The starting design is a 117-residue nanobody modelled against a cupin type-2 domain-containing protein from an unclassified Pseudogymnoascus. All structures and outcomes here are computed predictions, and none has been tested by experiment.

Target sequence: MASALKKVAPGPREEVTPIFQYELKNCPGMTIVGARVDYPAGGFTPPHRHGGAQVVAMVTEGGILSGMNDNPPELYSEGQSFVEMPGCHHTVGQNNSQTEKAKAIVIYVVQTEVVKSGFHNLMVLDEGWE

Starting design: QVQLQESGGGLVQAGGSLRLSCAASGSIISNFNMGWYRQAPGKQRELVAVIISGNINYADSVKGRFTISRDNAKNTVYLQMDSLRPEDTAVYYCNAVSARNMFADYWGQGTQVTVSS

The two are predicted to dock like this:
Amino acid sequence: MASALKKVAPGPREEVTPIFQYELKNCPGMTIVGARVDYPAGGFTPPHRHGGAQVVAMVTEGGILSGMNDNPPELYSEGQSFVEMPGCHHTVGQNNSQTEKAKAIVIYVVQTEVVKSGFHNLMVLDEGWE
Amino acid sequence: QVQLQESGGGLVQAGGSLRLSCAASGSIISNFNMGWYRQAPGKQRELVAVIISGNINYADSVKGRFTISRDNAKNTVYLQMDSLRPEDTAVYYCNAVSARNMFADYWGQGTQVTVSS
Repeated sequence: MASALKKVAPGPREEVTPIFQYELKNCPGMTIVGARVDYPAGGFTPPHRHGGAQVVAMVTEGGILSGMNDNPPELYSEGQSFVEMPGCHHTVGQNNSQTEKAKAIVIYVVQTEVVKSGFHNLMVLDEGWE
Repeated sequence: QVQLQESGGGLVQAGGSLRLSCAASGSIISNFNMGWYRQAPGKQRELVAVIISGNINYADSVKGRFTISRDNAKNTVYLQMDSLRPEDTAVYYCNAVSARNMFADYWGQGTQVTVSS
């Protein structure tokens, strides 16, 4: 029985705090979820997908380096935003700074079925990550 | 990391009331967003009430009849269920979602509520 070796992150994981969850009345079958992401200095998010959600992130403090699919990562600073389309592979997610914190507000719009029993399907890490 | 124990379920006549309790151990409930879900036979688990960052959200079917509350000193979350109907019959589950990692959640074993007509 061969198991993949677990990958080692180059920095600490982010904290993700839920803010709200509402079923959208004007889009039946869809739910909007809000969260705050707090990156410590050197913070790192393993590559992942978001369960088919459309995701919008707005940076509220510091700078976040974010890359999708085969695109090179880009730096987003306070007041800037980025989008992850449904099915997007978020390949780079990290704090741009080794010394300062970074923060974002993140909005997910997703099929209600995906979050009907909690949020665990909104973050699907690539194999070998934890 | 947190263990949840529900209690207070039982059999009640339609129009009656029950109060469910969820006692937490292993961690303090202020580190979590607490909620109640339910699952009726043959149906999927569904949200009943949650406290997310101090905001309370209820399923439309229970709004005005059910009240979620928390007592941090007793490390306990409650669901007051008034004006019960037979369609409220279900196993009720306490849920804790980590305030620091919303993708980590914990569940109690459930408590049966049966509402007879």

Numbering runs sequentially along each chain, without an antibody scheme. The binder's CDR3 lies along a target strand: the backbone of A99 hydrogen-bonds to target T17, and those of R100, N101 and M102 to the backbone of target V16. Binder M102 and F103 rest on a hydrophobic patch around target V16 and F119. CDR2 meets the strand further along, from P18 to Q21. In the framework, Y37, Q44 and W107 sit against target K116 and S117, while D60 forms a salt bridge with target K25. Each design below is made from the parent sequence, meaning the best one so far.

## Design 1

Problem: Binder S53, in CDR2, hydrogen-bonds to the backbone of target P18, and F103, in CDR3, packs against target V16, F119, L122 and M123. What does S53M/F103I do?

Solution: The modelled interface deteriorates sharply, and the parent sequence stays. The variant cannot be placed reliably, so its contacts are unknown. Methionine lacks serine's hydroxyl, and isoleucine probably covers less of the hydrophobic patch than a phenyl ring. Either swap could be responsible.

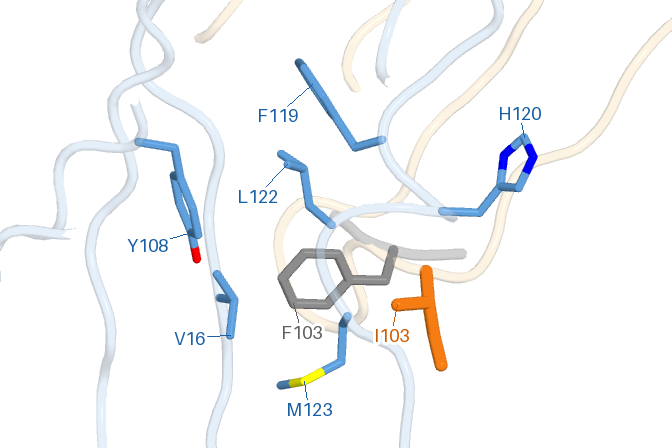
F103I is laid onto the parent's pose near target V16, F119, L122 and M123, with the old side chain gray, the new one orange and the target's residues blue. The close-ups each come from a single predicted structure, whose polar contacts are dashed; the text counts only contacts that most of the models share.

## Design 2

Problem: Binder N57, in CDR2, hydrogen-bonds to the backbone of target Q21, while F103 sits on the hydrophobic patch. How does N57R/F103S fare?

Solution: It scores far below the parent sequence and is dropped, with no trustworthy pose to inspect. A small polar serine would likely leave the patch uncovered, and arginine may be too long to reproduce asparagine's bond. Both designs that replace F103 do badly, which suggests that the ring matters, although neither isolates it.

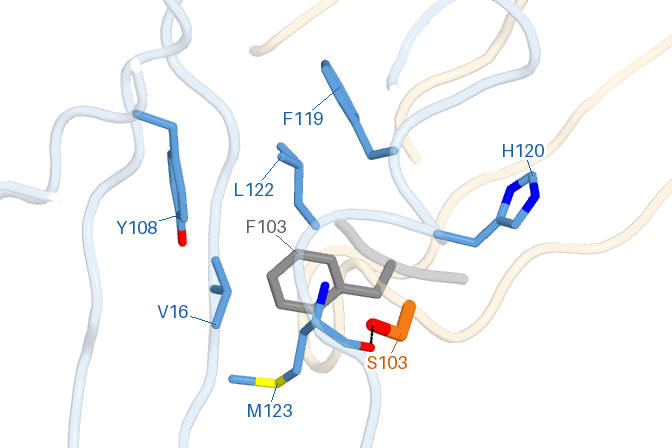
F103S is shown with target V16, Y108, F119, L122 and M123.

## Design 3

Problem: In the binder's CDR3, V97 grazes target F119. R100 lies against target E15 and forms a salt bridge with it, besides its backbone bond to target V16. What follows from V97F/R100H?

Solution: The pair is predicted to be very harmful and is not kept. No dependable binding geometry emerges. Phenylalanine may be too bulky for valine's space, while histidine, shorter than arginine and mostly neutral, is a poorer partner for glutamate.

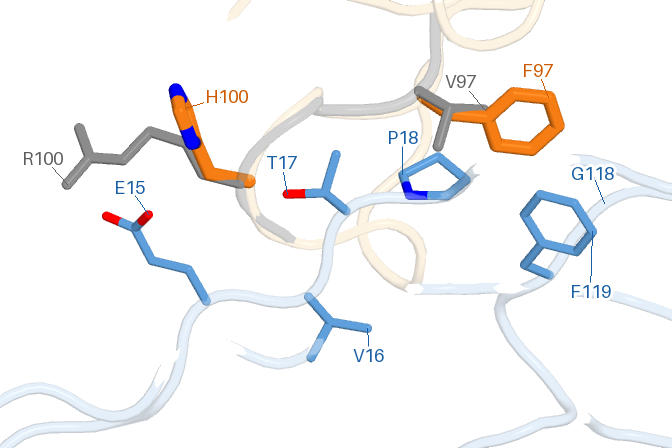
V97F/R100H is shown with target E15, V16, P18 and F119.

## Design 4

Problem: Binder I52, in CDR2, lies across target P18, I19 and F20. D105, in CDR3, only brushes target S117, G118 and H120. What is the effect of I52P/D105A?

Solution: This design falls far below the parent sequence, which is retained. Its placement is too uncertain to give contacts. Proline removes a backbone NH and restricts the chain, so it could distort CDR2, but the loss of aspartate's polar group may also contribute.

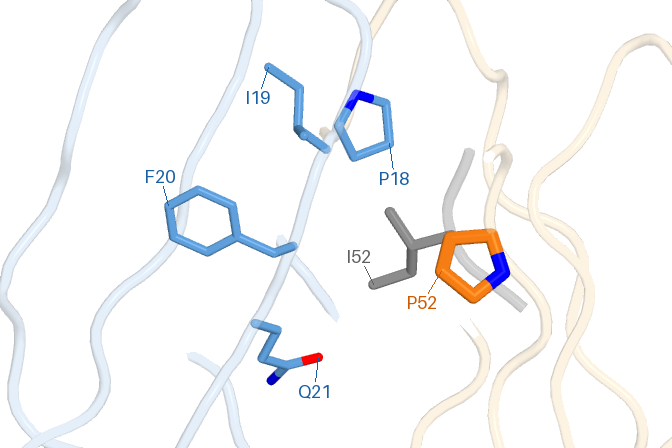
I52P is laid onto the parent's pose beside target P18, I19, F20 and Q21.

## Design 5

Problem: Binder F32, in CDR1, has no consistent contact with the target, and S98, in CDR3, just reaches target P18. What happens with F32Y/S98G?

Solution: The modelled interface improves, and both swaps enter the parent sequence. Y32 still has no steady target contact and G98 remains at the fringe of P18, so the contacts do not explain the gain. An effect on loop shape is possible, from either swap.

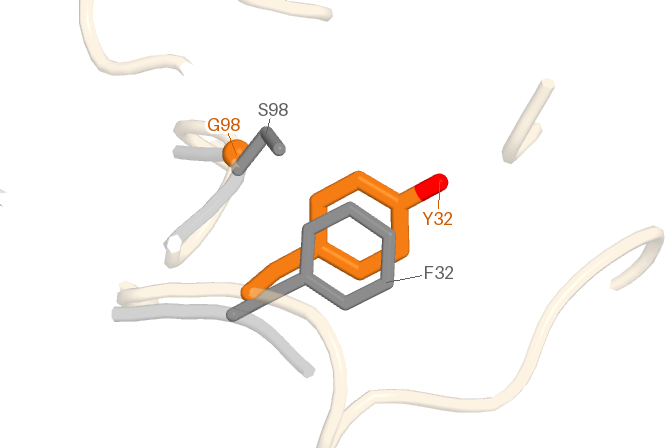
F32Y/S98G is shown, with no target residue near enough to draw.

## Design 6

Problem: Binder G98 lightly touches target P18, and N101 makes a backbone bond to target V16. How does G98R/N101H compare with the parent sequence?

Solution: It scores far below it and is discarded. H101 keeps the backbone bond, and R98 finds no lasting partner on the target. These small contact changes do not account for so large a drop. Perhaps one or both larger side chains strain the conformation of CDR3.

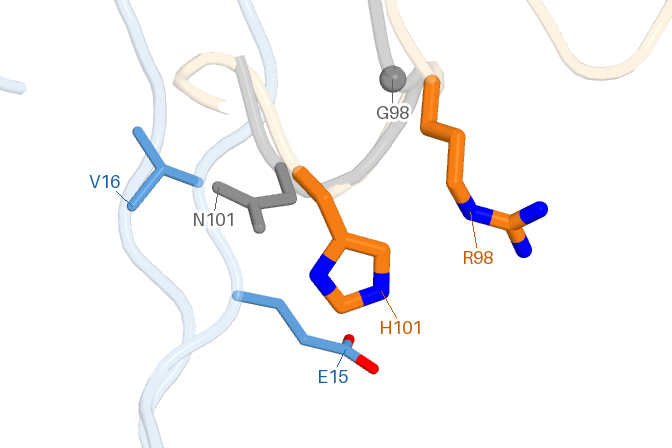
G98R/N101H is shown with target E15 and V16.

## Design 7

Problem: Binder N57 bonds to the backbone of target Q21 and now also rests against target Y22. Binder M102, in addition to its backbone bond, nestles among target V16, P18, A35, Y108 and F119. What does N57H/M102W do?

Solution: The modelled interface deteriorates greatly, and neither swap is kept. The variant has no reliable pose. A rigid indole may not fit a recess that accepts slender, flexible methionine, and histidine may disturb the bond to Q21 as well.

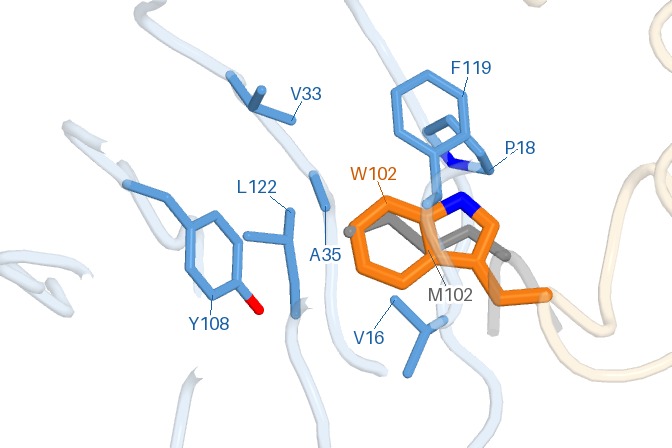
M102W is shown with target V16, P18, A35, Y108 and F119.

## Design 8

Problem: Binder N33, in CDR1, makes glancing contact with target P18. What comes of the single swap N33S?

Solution: The swap is predicted to be helpful and joins F32Y/S98G in the parent sequence. S33 touches P18 just as lightly, so no new contact explains the result. A smaller polar side chain may let the neighbouring loops settle more comfortably against the target strand.

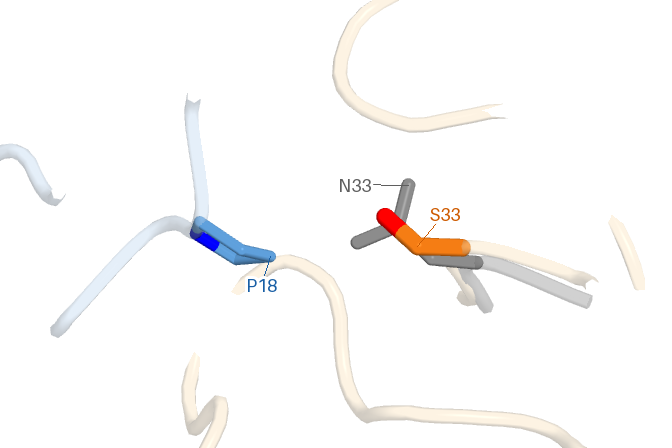
N33S is shown beside target P18.

## Design 9

Problem: Binder I52 covers target P18, I19 and F20. How does the interface respond to I52R?

Solution: The modelled interface deteriorates, so isoleucine stays. R52 packs against the same three residues, but two nearby hydrogen bonds disappear: binder S53 to the backbone of target P18, and binder N57 to that of target Q21. Arginine's carbon chain can lie on a nonpolar surface, yet its length and charge probably shift CDR2 out of its close fit.

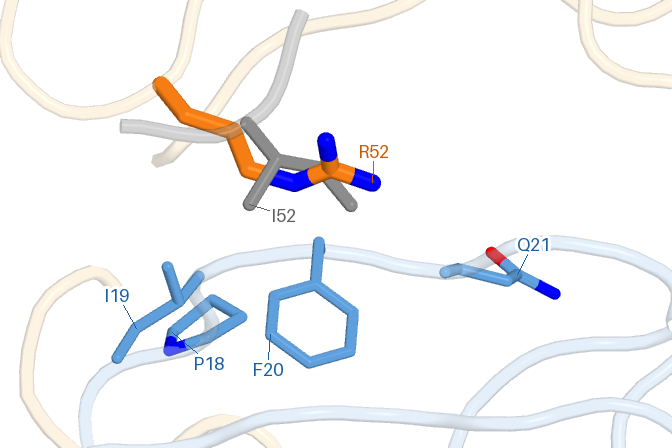
I52R is shown with target P18, I19, F20 and Q21.

## Design 10

Problem: Binder N57 contacts target Q21 and Y22. In the current parent sequence, R100 leans on target E15 and keeps its backbone bond to target V16. What does N57K/R100Q bring?

Solution: It scores below the parent sequence and is set aside. K57 still lies against Y22 but loses the bond to Q21, whereas Q100 retains both of arginine's contacts. The missing bond is a plausible cause, though removing a positive charge near E15 could also count.

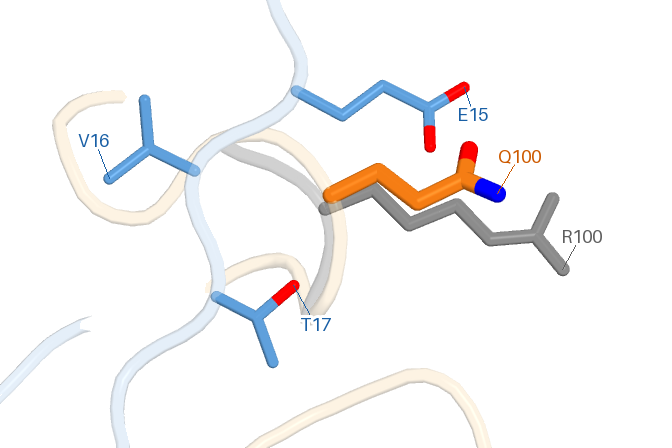
R100Q is shown with target E15, V16 and T17.

## Design 11

Problem: Binder G98 skims target V16 and P18, and M102 occupies the recess that includes target A35 and Y108. What is the result of G98S/M102I?

Solution: The pair is predicted to be harmless, scoring about level with the parent sequence, which stays. S98 makes the same faint contacts. I102 keeps the backbone bond and the packing with target V16, P18 and F119, but loses A35 and Y108. Elsewhere, binder S53 loses its bond to P18, and binder F103 its packing with F119. Apparently a shorter hydrophobic side chain preserves enough of the interaction, at least alongside S98.

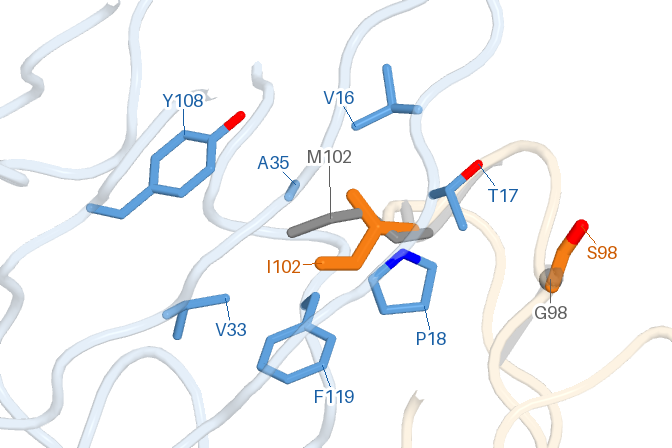
G98S/M102I is shown with target V16, P18, A35, Y108 and F119.

## Design 12

Problem: Binder G98 is again the site, at the edge of target V16 and P18. What does G98S do alone?

Solution: The modelled interface is essentially unchanged, and G98 remains. Serine grazes the same two residues. Glycine is therefore dispensable in this background, which hints that F32Y contributed to the gain in design 5, although the parent sequence has since acquired N33S.

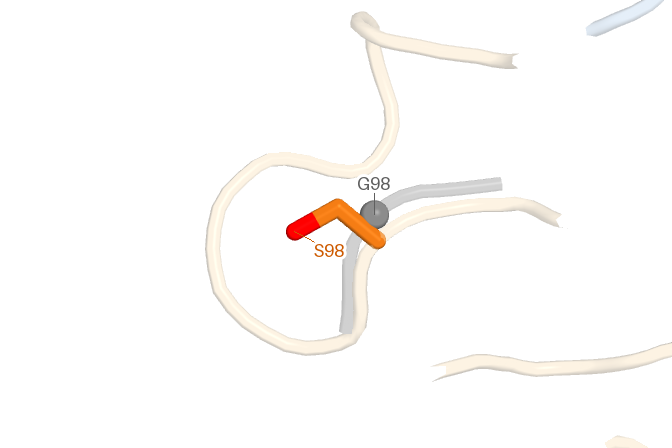
G98S is shown, with no target residue close enough to appear.

## Design 13

Problem: Binder N57 has its bond to target Q21 and its packing with Y22, and binder N101 pairs through its backbone with target V16. How does N57D/N101S fare?

Solution: The swaps are predicted to be harmful and are left behind. S101 preserves the backbone bond, but D57 is only in marginal contact with Q21 and Y22. Aspartate has nearly asparagine's shape, yet it is charged and lacks the amide NH2 that can donate to a backbone carbonyl. That is a likely explanation, though N101S is not tested separately.

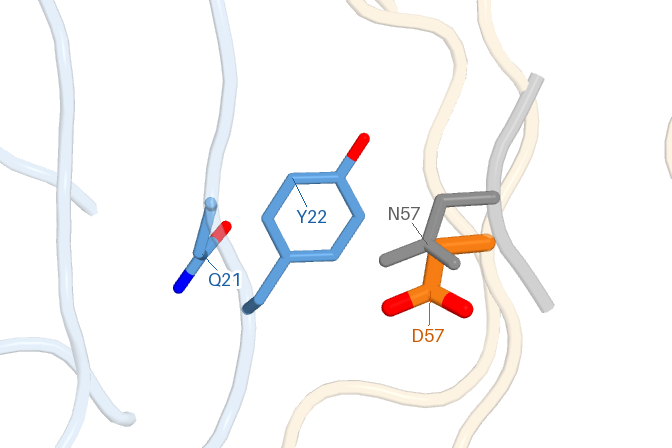
N57D is shown with target Q21 and Y22.

## Design 14

Problem: Binder N55, in CDR2, brushes target I19, and A99, in CDR3, bonds through its backbone to target T17. What happens with N55K/A99I?

Solution: The design scores above the parent sequence, and both swaps are carried forward. K55 has no steady target contact, and I99 keeps the bond to T17. The new contacts arise elsewhere: binder D105 packs against target G118 and hydrogen-bonds to the backbone of F119, while binder S53 loses its bond to target P18. Beta-branched isoleucine favors an extended backbone and may help set CDR3 in place, but the credit cannot be divided between the swaps.

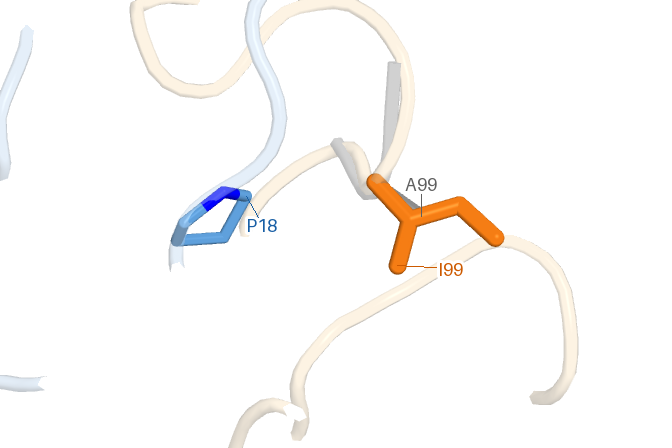
A99I is shown near target P18.

## Design 15

Problem: Binder N57 still bonds to target Q21 and rests on Y22. What is the effect of N57S?

Solution: It scores about the same as the parent sequence, which keeps N57. S57 merely grazes Y22 and makes no bond to Q21, and binder D105 loses its bond to target F119. The Q21 bond thus seems optional here. The earlier setbacks involving position 57 may owe more to charge, bulk or the accompanying swaps than to that bond alone.

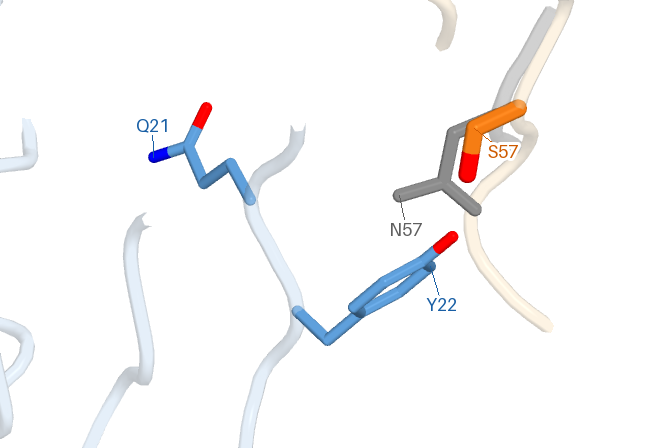
N57S is shown with target Q21 and Y22.

## Design 16

Problem: Binder G98, in slight contact with target V16 and P18, directly precedes the stretch of CDR3 that pairs with the target strand. What does G98P do?

Solution: The modelled interface deteriorates, and glycine is retained. P98 has the same slight contacts, but binder M102 no longer packs with target Y108, nor binder D105 with target G118. Since glycine and serine both serve here, proline's constrained backbone probably displaces the rest of the loop.

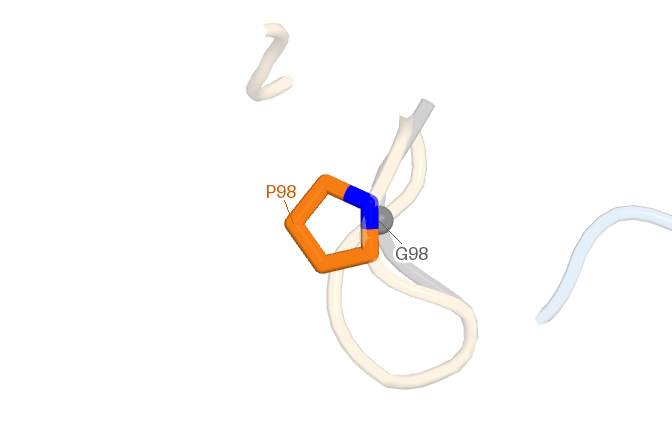
G98P is shown, with no target residue within drawing distance.

## Design 17

Problem: Binder R100 packs against target E15 and forms a salt bridge with it, M102 fills the hydrophobic recess, and both make backbone bonds to target V16. What follows from R100G/M102L?

Solution: The pair is predicted to be strongly harmful and is rejected. G100 keeps only its backbone bond, while L102 loses its own and leaves the recess for target L125. Binder V97 now packs with target P18, and I99 with target E15 and T17. The backbone bonds of binder I99 and N101 vanish, as does the contact of F103 with target M123. CDR3 appears to have slipped along its site. Glycine's flexibility, the lost salt bridge or leucine's different branching could each be involved.

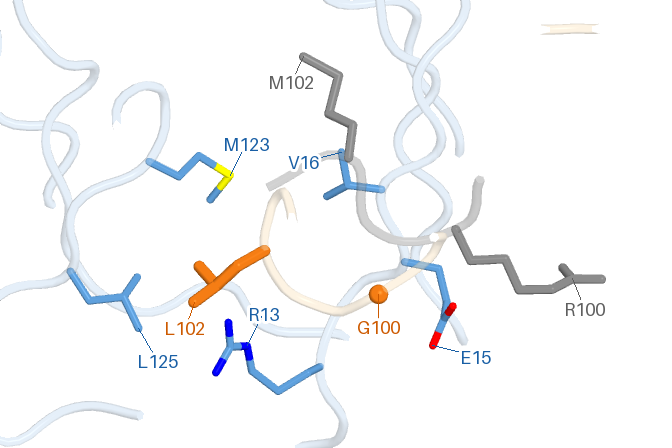
R100G/M102L is shown with the old binder laid onto the new pose, near target E15, V16, M123 and L125.

## What the target wants

The best design overall is design 14, which carries F32Y/N33S/N55K/S98G/A99I. It scores far above the starting design, and its interface is predicted with confidence.

Final sequence: QVQLQESGGGLVQAGGSLRLSCAASGSIISNYSMGWYRQAPGKQRELVAVIISGKINYADSVKGRFTISRDNAKNTVYLQMDSLRPEDTAVYYCNAVGIRNMFADYWGQGTQVTVSS

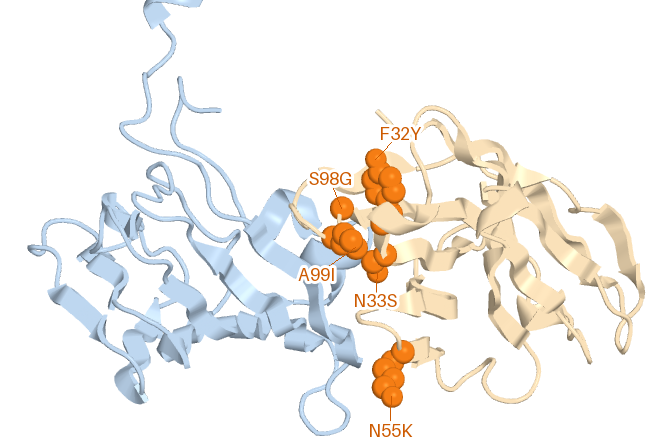
The whole final complex is shown with the target pale blue, the binder pale orange and the side chains of F32Y/N33S/N55K/S98G/A99I as orange spheres.

The predictions favor a binder whose residues 99 to 102 pair through their backbone with target V16 and T17. Around that pairing, they favor arginine at 100 beside target E15, methionine or possibly isoleucine at 102 in the recess, and phenylalanine at 103 over target V16, F119, L122 and M123. These three preferences are inferred from paired swaps. In CDR2, hydrophobic I52 suits target P18 to F20, and position 57 does best with a small, neutral polar residue, asparagine or serine.

In the final model, binder D105 bonds to target F119 and H120, and binder V97 packs with F119. Framework Q44, D60 and W107, never varied, meet target K116, K25 and S117 respectively.

The predicted gains come from side chains with little direct contact, such as a smaller residue at binder position 33, while the central side chains stay intact. The predictions argue against arginine at 52 and proline at 98. With less certainty about the individual swap, they also disfavor proline at 52, charge at 57, bulky residues at 97, 98 or 102, and giving up R100 or F103.